# Nanobody designs against a DUF302 domain-containing protein

The target was a DUF302 domain-containing protein from Thermoprotei.

Target sequence: MHTITCKWSSFEECESRLIESIESAGMRIFAVIDHSKNAEDVGLNLSKTKLYIFGNPSAGTLLMQRRREIGYDLPLRVLLWEEDGKVNILYKLPSEIAREYGLTNLDILNKMDTTLQKNNRKHNPLRIDIPHETLKIKEKH

Starting nanobody, numbered sequentially along the chain: DVQLQESGGGLVQAGGSLRLSCAASGSSGPISSWGWWRQAPGKEREFVARIWGRSNQILADSVKGRFTISIDSAENTLALQMNRLKPEDTAVYYCFAFTKETYWGQGTQVTVSS

Backbone model:
């Protein structure tokens, strides 16, 4: 599970960049849960908080054919929330989700991870940048 | 590849309204999302709005309640209805569209006089 700070301090810009990265990877956004709007509807305060639910049905189906129970934790999810003038991003990689179901060392998982983190590099809010405080990986560009 | 042409900009008094349009052309596949950014003189580009699918949208806090974004799928046109305009809305408004990469229009000037 990863918690990182979005490169853009505007919540709406971070959202727009996330949407762009998901769609450029050939995935669909199935739902957006607006937690702060839900809180407002019951008279409570919560700074901007949204859960993005997205994925590729083909990849998800292949995983569920191997271990049906993973469908409980699919599609993929990203939580965005605003705090102290920053936008936070929480997500799990496809490989991290799959490990909990005994699915490891599959080429499809490596491809899904790579697609999620490296697609549309300059504008991908899930891209890990060096030397920022993100865990670096593979490289800097 | 996609070509984007903005129209509908102009000069308007504070409190007034303008409707921007962005017509997409070219032989690329379907536009999966598109929207608007704006840039005032001497400032960095500022996000305004994005729409994807039939009804999913995001608007910047500075324009919520005043601006409405919509798509005319039959004419492949994006619209931005701008109501209760303020001098701080003065900027060049750029349409962008995403297919497999992002395309930008040339921009249309909006000037809001006090």
């Amino acid at each position: 599970m990863h918690t990182i700070t979005c490169k853009w301090s505007s919540f709406e810009e971070c959202e727009s960049r996330l949407i762009e990265s998901i769609e450029s990877a050939g995935m669909r956004i199935f739902a957006v849960i607006d937690h702060s709007k839900n809180a407002e509807d019951v008279g409570l305060n919560l700074s901007k908080t949204k859960l993005y639910i997205f994925g590729n049905p083909s990849a998800g189906t292949l995983l569920m054919q191997r271990r049906r129970e993973i469908g409980y934790d699919l599609p993929l999810r990203v939580l965005l929330w605003e705090e102290d003038g920053k936008v936070n991003i929480l997500y799990k990689l496809p490989s991290e989700i799959a490990r909990e179901y005994g699915l490891t060392n599959l080429d499809i998982l490596n491809k899904m991870d790579t697609t999620l983190q490296k697609n549309n590099r300059k504008h991908n809010p899930l891209r890990i940048d060096i030397p920022h405080e993100t865990l670096k990986i593979k490289e800097k560009h | 590849d996609v070509q984007l042409q903005e129209s509908g900009g102009g000069l308007v008094q504070a409190g007034g309204s303008l409707r921007l349009s962005c017509a997409a052309s070219g032989s690329s596949g379907p536009i999966s999302s598109w929207g608007w950014w704006r840039q005032a003189p001497g400032k960095e580009r500022e996000f305004v709005a994005r729409i994807w699918g039939r009804s999913n949208q995001i608007l910047a806090d500075s324009v919520k309640g005043r601006f409405t974004i919509s798509i005319d799928s039959a004419e492949n046109t994006l619209a931005l209805q701008m109501n209760r305009l303020k001098p701080e809305d003065t900027a060049v408004y750029y349409c962008f569209a995403f297919t497999k990469e992002t395309y930008w229009g040339q921009g249309t000037q909006v000037t809001v006089s006090s």

All structures and binding outcomes described here were predicted by a model, not measured.

## Design 1: S28T+I58N

S28T+I58N was inferior by the score to the starting nanobody, which remained the current lead. In CDR2, I58 had rested against the target's helical residues E12, E15 and I19, whereas S28 in CDR1 had no consistent partner. The variant could not be placed reliably. Polar asparagine may have suited that packing site poorly, though its effect was not separated from that of S28T.

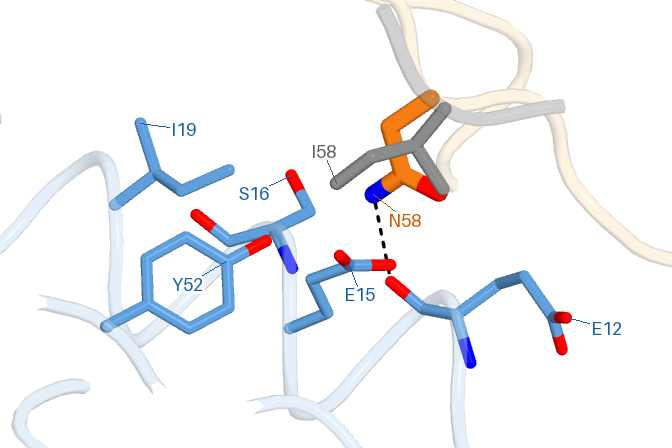
I58N is shown with the old side chain in gray, the new one in orange, and target residues including E12, E15 and I19 in blue. Here and below, any dashes link polar atoms that lie close in one sampled model; the text follows the consensus of the predictions, so the two can differ.

## Design 2: S33H+T102R

The calculation disfavored S33H+T102R. The binder's S33 (CDR1) and T102 (CDR3) had hydrogen-bonded to target E23 and E20, respectively. Histidine and arginine can both pair with glutamate, so the chemistry looked compatible, and no dependable pose emerged to explain the result.

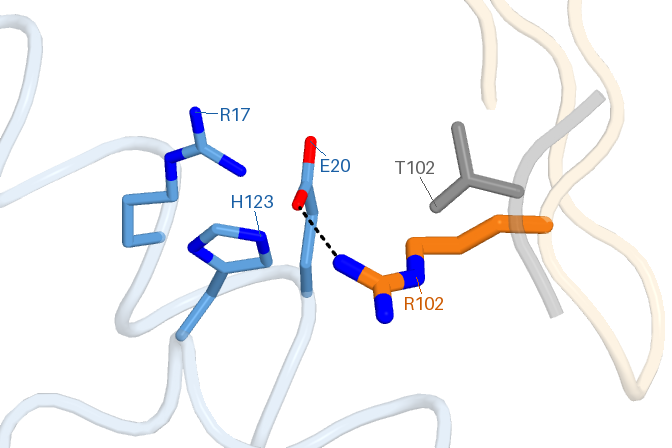
T102R is shown with target R17, E20 and H123.

## Design 3: R50Y+L59I

Predicted affinity decreased with R50Y+L59I. In CDR2, R50 had formed a salt bridge to target E20, hydrogen-bonded to S16 and lain against S16 and I19, while the binder's L59 only grazed target E12. The new binding mode was uncertain, but removing a positive charge from beside an acidic helix was a plausible cost.

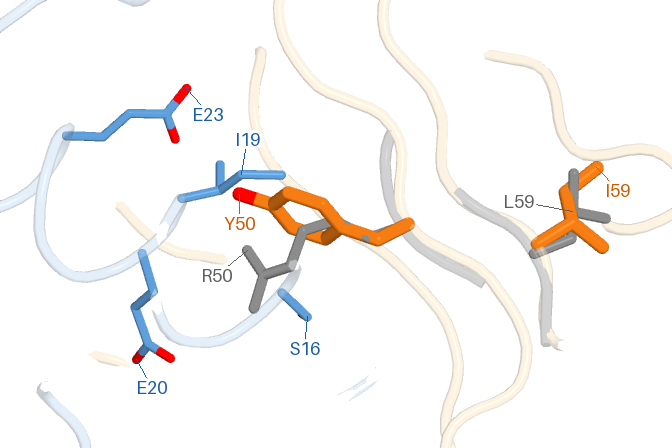
R50Y+L59I is overlaid on the earlier pose, with target S16, I19, E20 and E23.

## Design 4: I58L+T102L

I58L+T102L gave a poorer predicted binder, with no well-defined placement. Leucine at binder position 102 lacked the hydroxyl that could bond to target E20. At position 58 it preserved hydrophobicity but moved the side-chain branch, which may have altered the fit against target E12, E15 and I19.

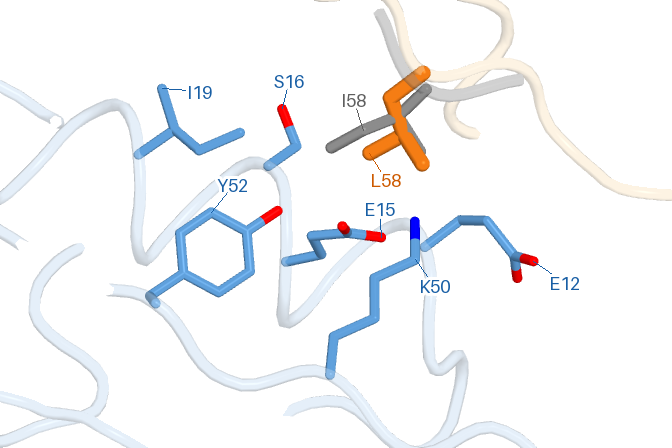
I58L appears among target residues including E12, E15 and I19.

## Design 5: F98Y+E101K

The CDR3 pair F98Y+E101K was predicted to impair binding. F98 had leaned on target E23 and S24, while the binder's E101 had made no lasting contact. An added hydroxyl may have been awkward beside the helix, but without a trustworthy pose the charge reversal could not be excluded as the cause.

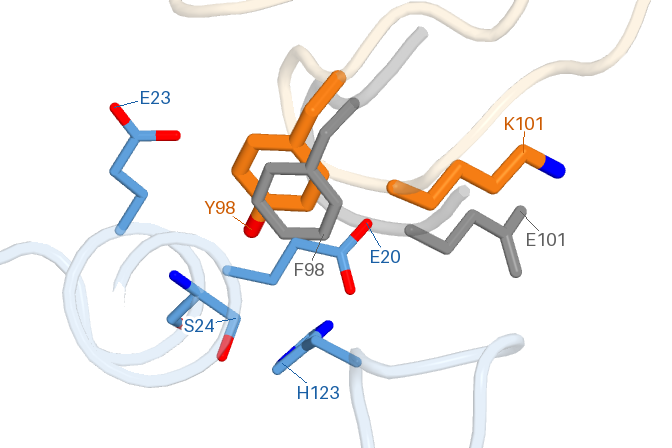
F98Y+E101K is drawn with target E20, E23, S24 and H123.

## Design 6: W52R+F98M+T102V

With W52R+F98M+T102V, predicted affinity decreased. W52 in CDR2 had covered target I19 and I29, a hydrophobic patch spanning helix and strand that probably suited arginine poorly. The other replacements removed the ring lying against target E23 and S24 and the hydroxyl near E20. The complex was too uncertain to distinguish these possible costs.

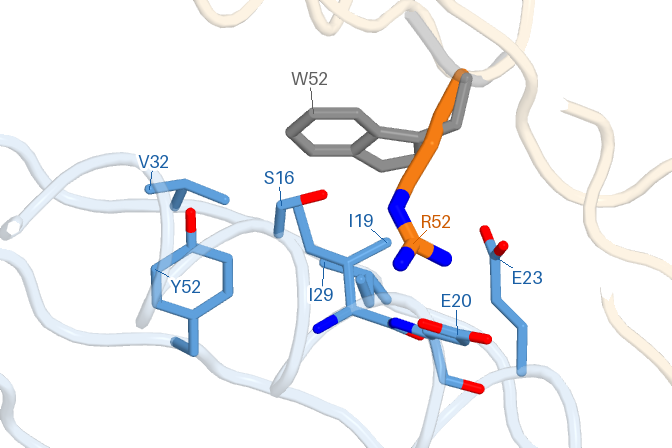
W52R is superimposed on the earlier pose, with target residues including I19, E23 and I29.

## Design 7: I58K+T102H

I58K+T102H scored as inferior to the current lead. Lysine offered a positive charge near target E12 and E15, but gave up the branched shape that had also contacted I19. Histidine may have been a poor geometric substitute for T102 in bonding to target E20. The model settled on no convincing arrangement.

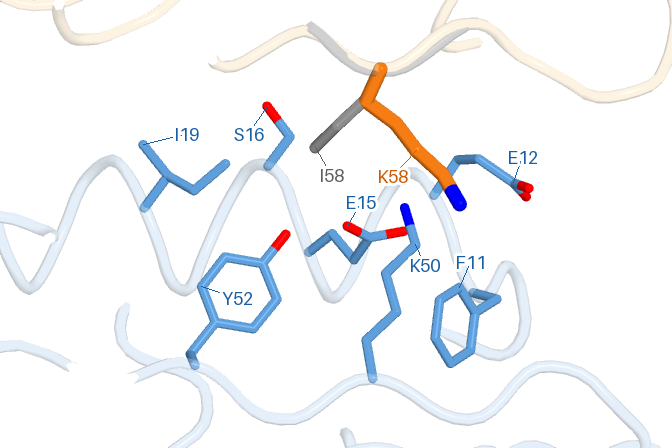
I58K is laid onto the earlier pose, with target residues including E12, E15 and I19.

## Design 8: S33P+F96Y

S33P+F96Y was disfavored by the calculation, and its docking was unclear. Proline has no hydrogen-bond donor, so it could not reproduce the bond from binder S33 to target E23, and it may also have constrained CDR1. F96 in CDR3 had only brushed target S16, leaving little basis for judging tyrosine.

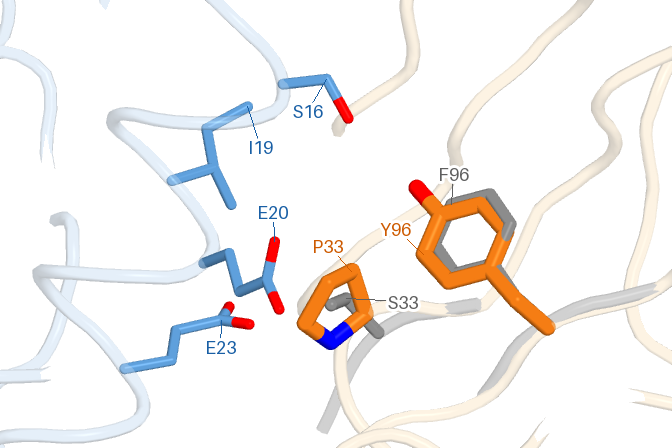
S33P+F96Y is overlaid on the earlier pose beside target S16, I19, E20 and E23.

## Design 9: S32F+F98L+T102S

S32F+F98L+T102S was a poorer predicted binder than the starting nanobody, still the current lead. S32 in CDR1 had hydrogen-bonded to target E23, which a phenylalanine side chain cannot do. Leucine may have covered target E23 and S24 less fully than the binder's F98, although serine retained a hydroxyl that might reach target E20. No reliable structure was available to check these ideas.

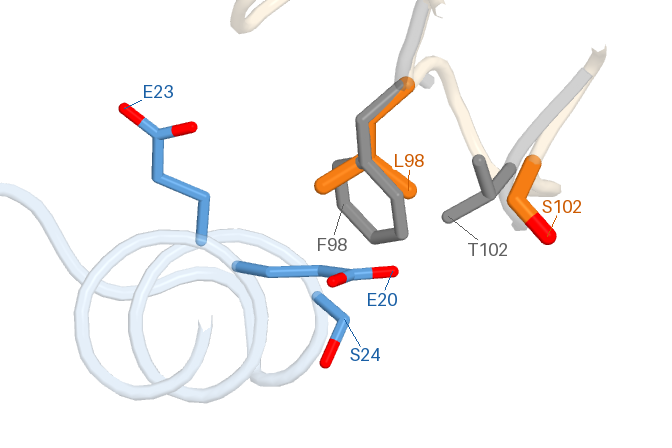
F98L+T102S is placed on the earlier pose with target E20, E23 and S24.

## Design 10: S33H+W52F+T102R

Predicted affinity increased greatly with S33H+W52F+T102R, which became the current lead. H33 kept the hydrogen bond to target E23 and added packing against I19 and E23. F52 covered target I19 and I29, as tryptophan had. R102 exchanged threonine's hydrogen bond for salt bridges to target E13 and E20 and packing on E20, despite approaching the positive R17. The binder shifted, losing its S32 bond to target E23 and its framework contacts from W37 to target R17 and from F47 to target S16.

Only W52F distinguished this variant from design 2, so it was decisive in that background. The smaller ring may have let the binder settle where H33 and R102 could engage, but W52F was never tried alone.

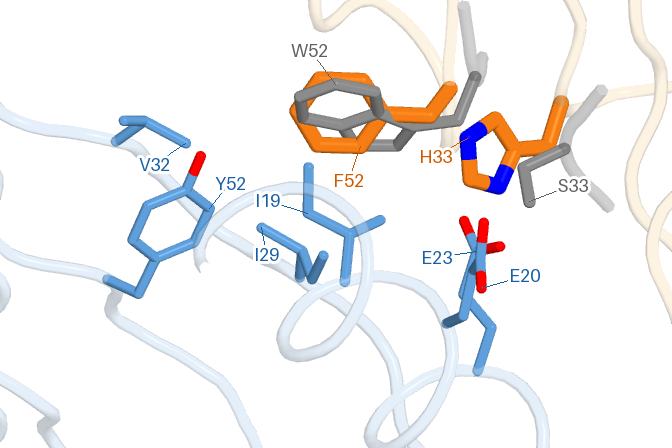
W52F+S33H is shown with target residues including I19, E23 and I29.

## Design 11: R50G+G53A+R54F

R50G+G53A+R54F was predicted to impair binding severely and yielded no credible pose. In the current lead, R50 had packed against and hydrogen-bonded to target S16, G53 had skimmed target E23, and R54 had sat near the like-charged target R28. Losing the R50 side chain or restricting the CDR2 backbone at G53 may have outweighed any relief from repulsion.

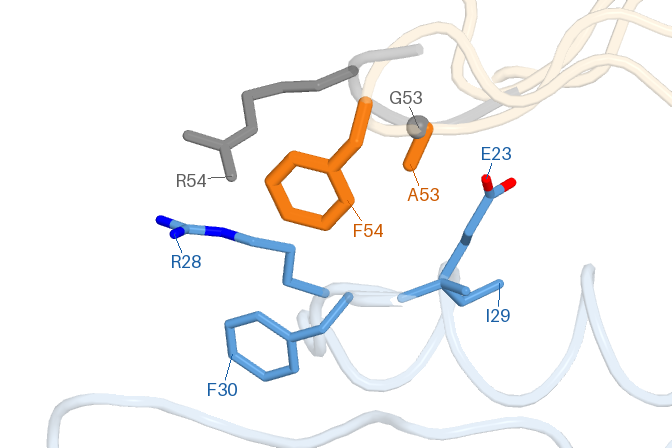
G53A+R54F is superimposed on the earlier pose with target E23, R28, I29 and F30.

## Design 12: R54N+N56I

The calculation favored R54N+N56I, making it the current lead. N54 removed the positive charge near target R28 and took over the hydrogen bond to the target's I29 backbone, previously made by binder N56. I56 now packed against target I29 and F30. Together, the replacements apparently kept a polar anchor on the strand while adding hydrophobic contact.

Elsewhere, R50 gained a salt bridge to target E15, F52 reached target E23, and framework R45 approached the like-charged target R17. R102 lost its bridge to target E13 and its packing on E20.

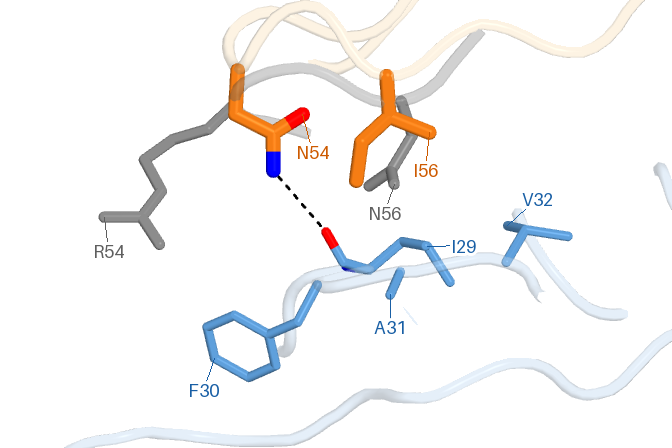
R54N+N56I is shown with target I29, F30, A31 and V32, with the earlier binder overlaid on the variant's pose.

## Design 13: S55G+I58T

S55G+I58T was superior by the score and was carried forward as the current lead. I58 had by then been contacting target E15 and V32, and the smaller T58 retained only V32. Neither residue at binder position 55 had a steady partner. The pose moved, and R50 stopped packing against target S16. These contacts did not explain the gain, though glycine may have eased the CDR2 turn.

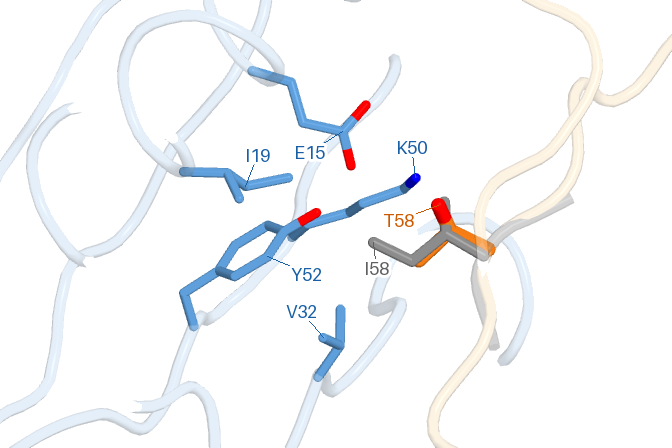
I58T appears with target residues including E15, I19 and V32.

## Design 14: P30G+F96R+K100G

P30G+F96R+K100G left predicted affinity essentially unchanged, so the current lead was kept. R96 formed a salt bridge to target E20 where phenylalanine had no regular contact. Binder position 30 still lacked a partner, and position 100 still only brushed target S24.

As the pose shifted, S32 bonded to target E23, H33 met target I19 and R102 bridged to target E13. However, framework W37 lost its packing on target E12 and E13, and R45 lost its bridge to target E13. Gains and losses may have cancelled.

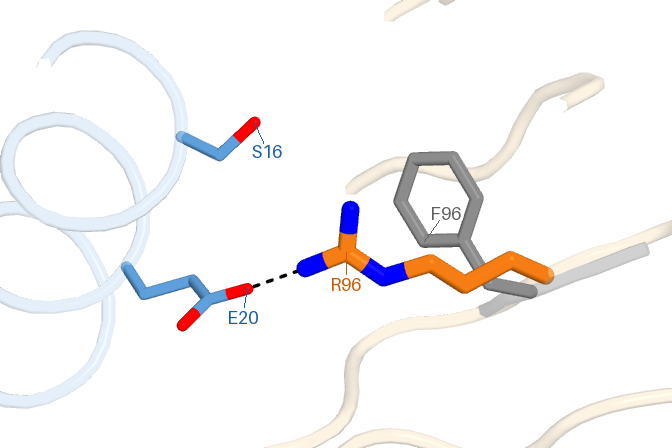
F96R is drawn with target S16 and E20.

## Design 15: G53S+F96R

G53S+F96R produced a poorer predicted binder than the current lead. R96 again bridged to target E20, and the shifted pose again sacrificed the W37 and R45 contacts. H33 gained packing on target I19, and R102 gained a bridge to target E13 and packing on E20. Neither glycine nor serine at binder position 53 touched the target consistently, so the contacts did not account for the difference from design 14.

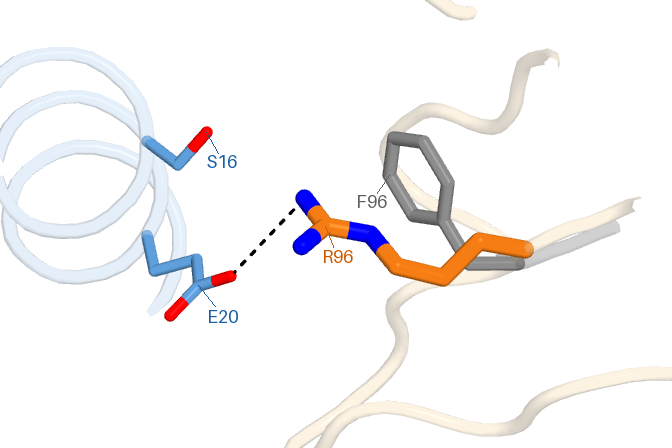
Target S16 and E20 are shown beside F96R.

## Design 16: R50Y+N54M+R102H

The calculation strongly disfavored R50Y+N54M+R102H. R50 had bridged to target E15 and rested on I19, N54 had bonded to the target's I29 backbone, and R102 had engaged target S16 and E20. The variant's placement was unresolved. Removing two positive charges and a polar anchor together probably cost too much, although no single replacement could be blamed.

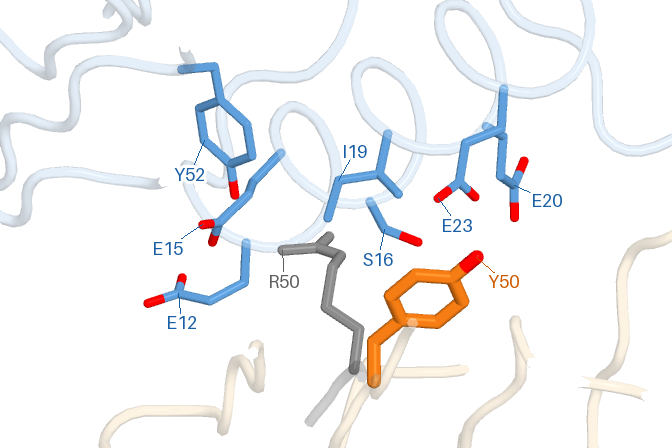
R50Y is shown with target residues including E15, I19 and E20.

## Final design and what the target wants

Design 13 was the best overall, a far better predicted binder than the start, with a confidently modelled interface. It carried S33H+W52F+R54N+S55G+N56I+I58T+T102R.

Final sequence: DVQLQESGGGLVQAGGSLRLSCAASGSSGPISHWGWWRQAPGKEREFVARIFGNGIQTLADSVKGRFTISIDSAENTLALQMNRLKPEDTAVYYCFAFTKERYWGQGTQVTVSS

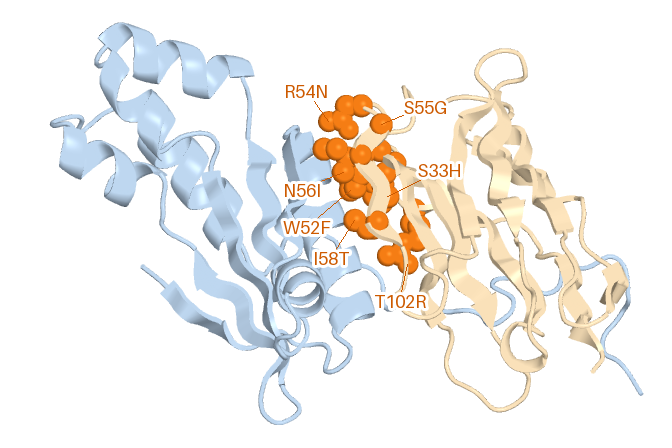
The whole final complex is shown with the target in pale blue, the binder in pale orange and side chains that differ from the start as orange spheres.

Along the target's acidic helix, the predictions favored positive charges and hydrogen-bond donors: binder R50 for target E15, R102 for target S16 and E20, R45 for target E13, and H33 for target E23. Aromatic packing accompanied them, with F52 over target I19, E23 and I29, F98 on target E20 and E23, and W37 and F47 around target E12. Along the strand, the favored combination was polar N54 for the target's I29 backbone, hydrophobic I56 for target I29 and F30, and compact T58 for target V32, with glycine at binder position 55.

The predictions argued against replacing binder R50, or introducing proline at 33 or arginine at 52, although these were only tried alongside other replacements. An extra salt bridge from position 96 brought no net benefit when framework contacts were lost. Context also mattered, since H33 and R102 were favored with phenylalanine at position 52 and disfavored with tryptophan.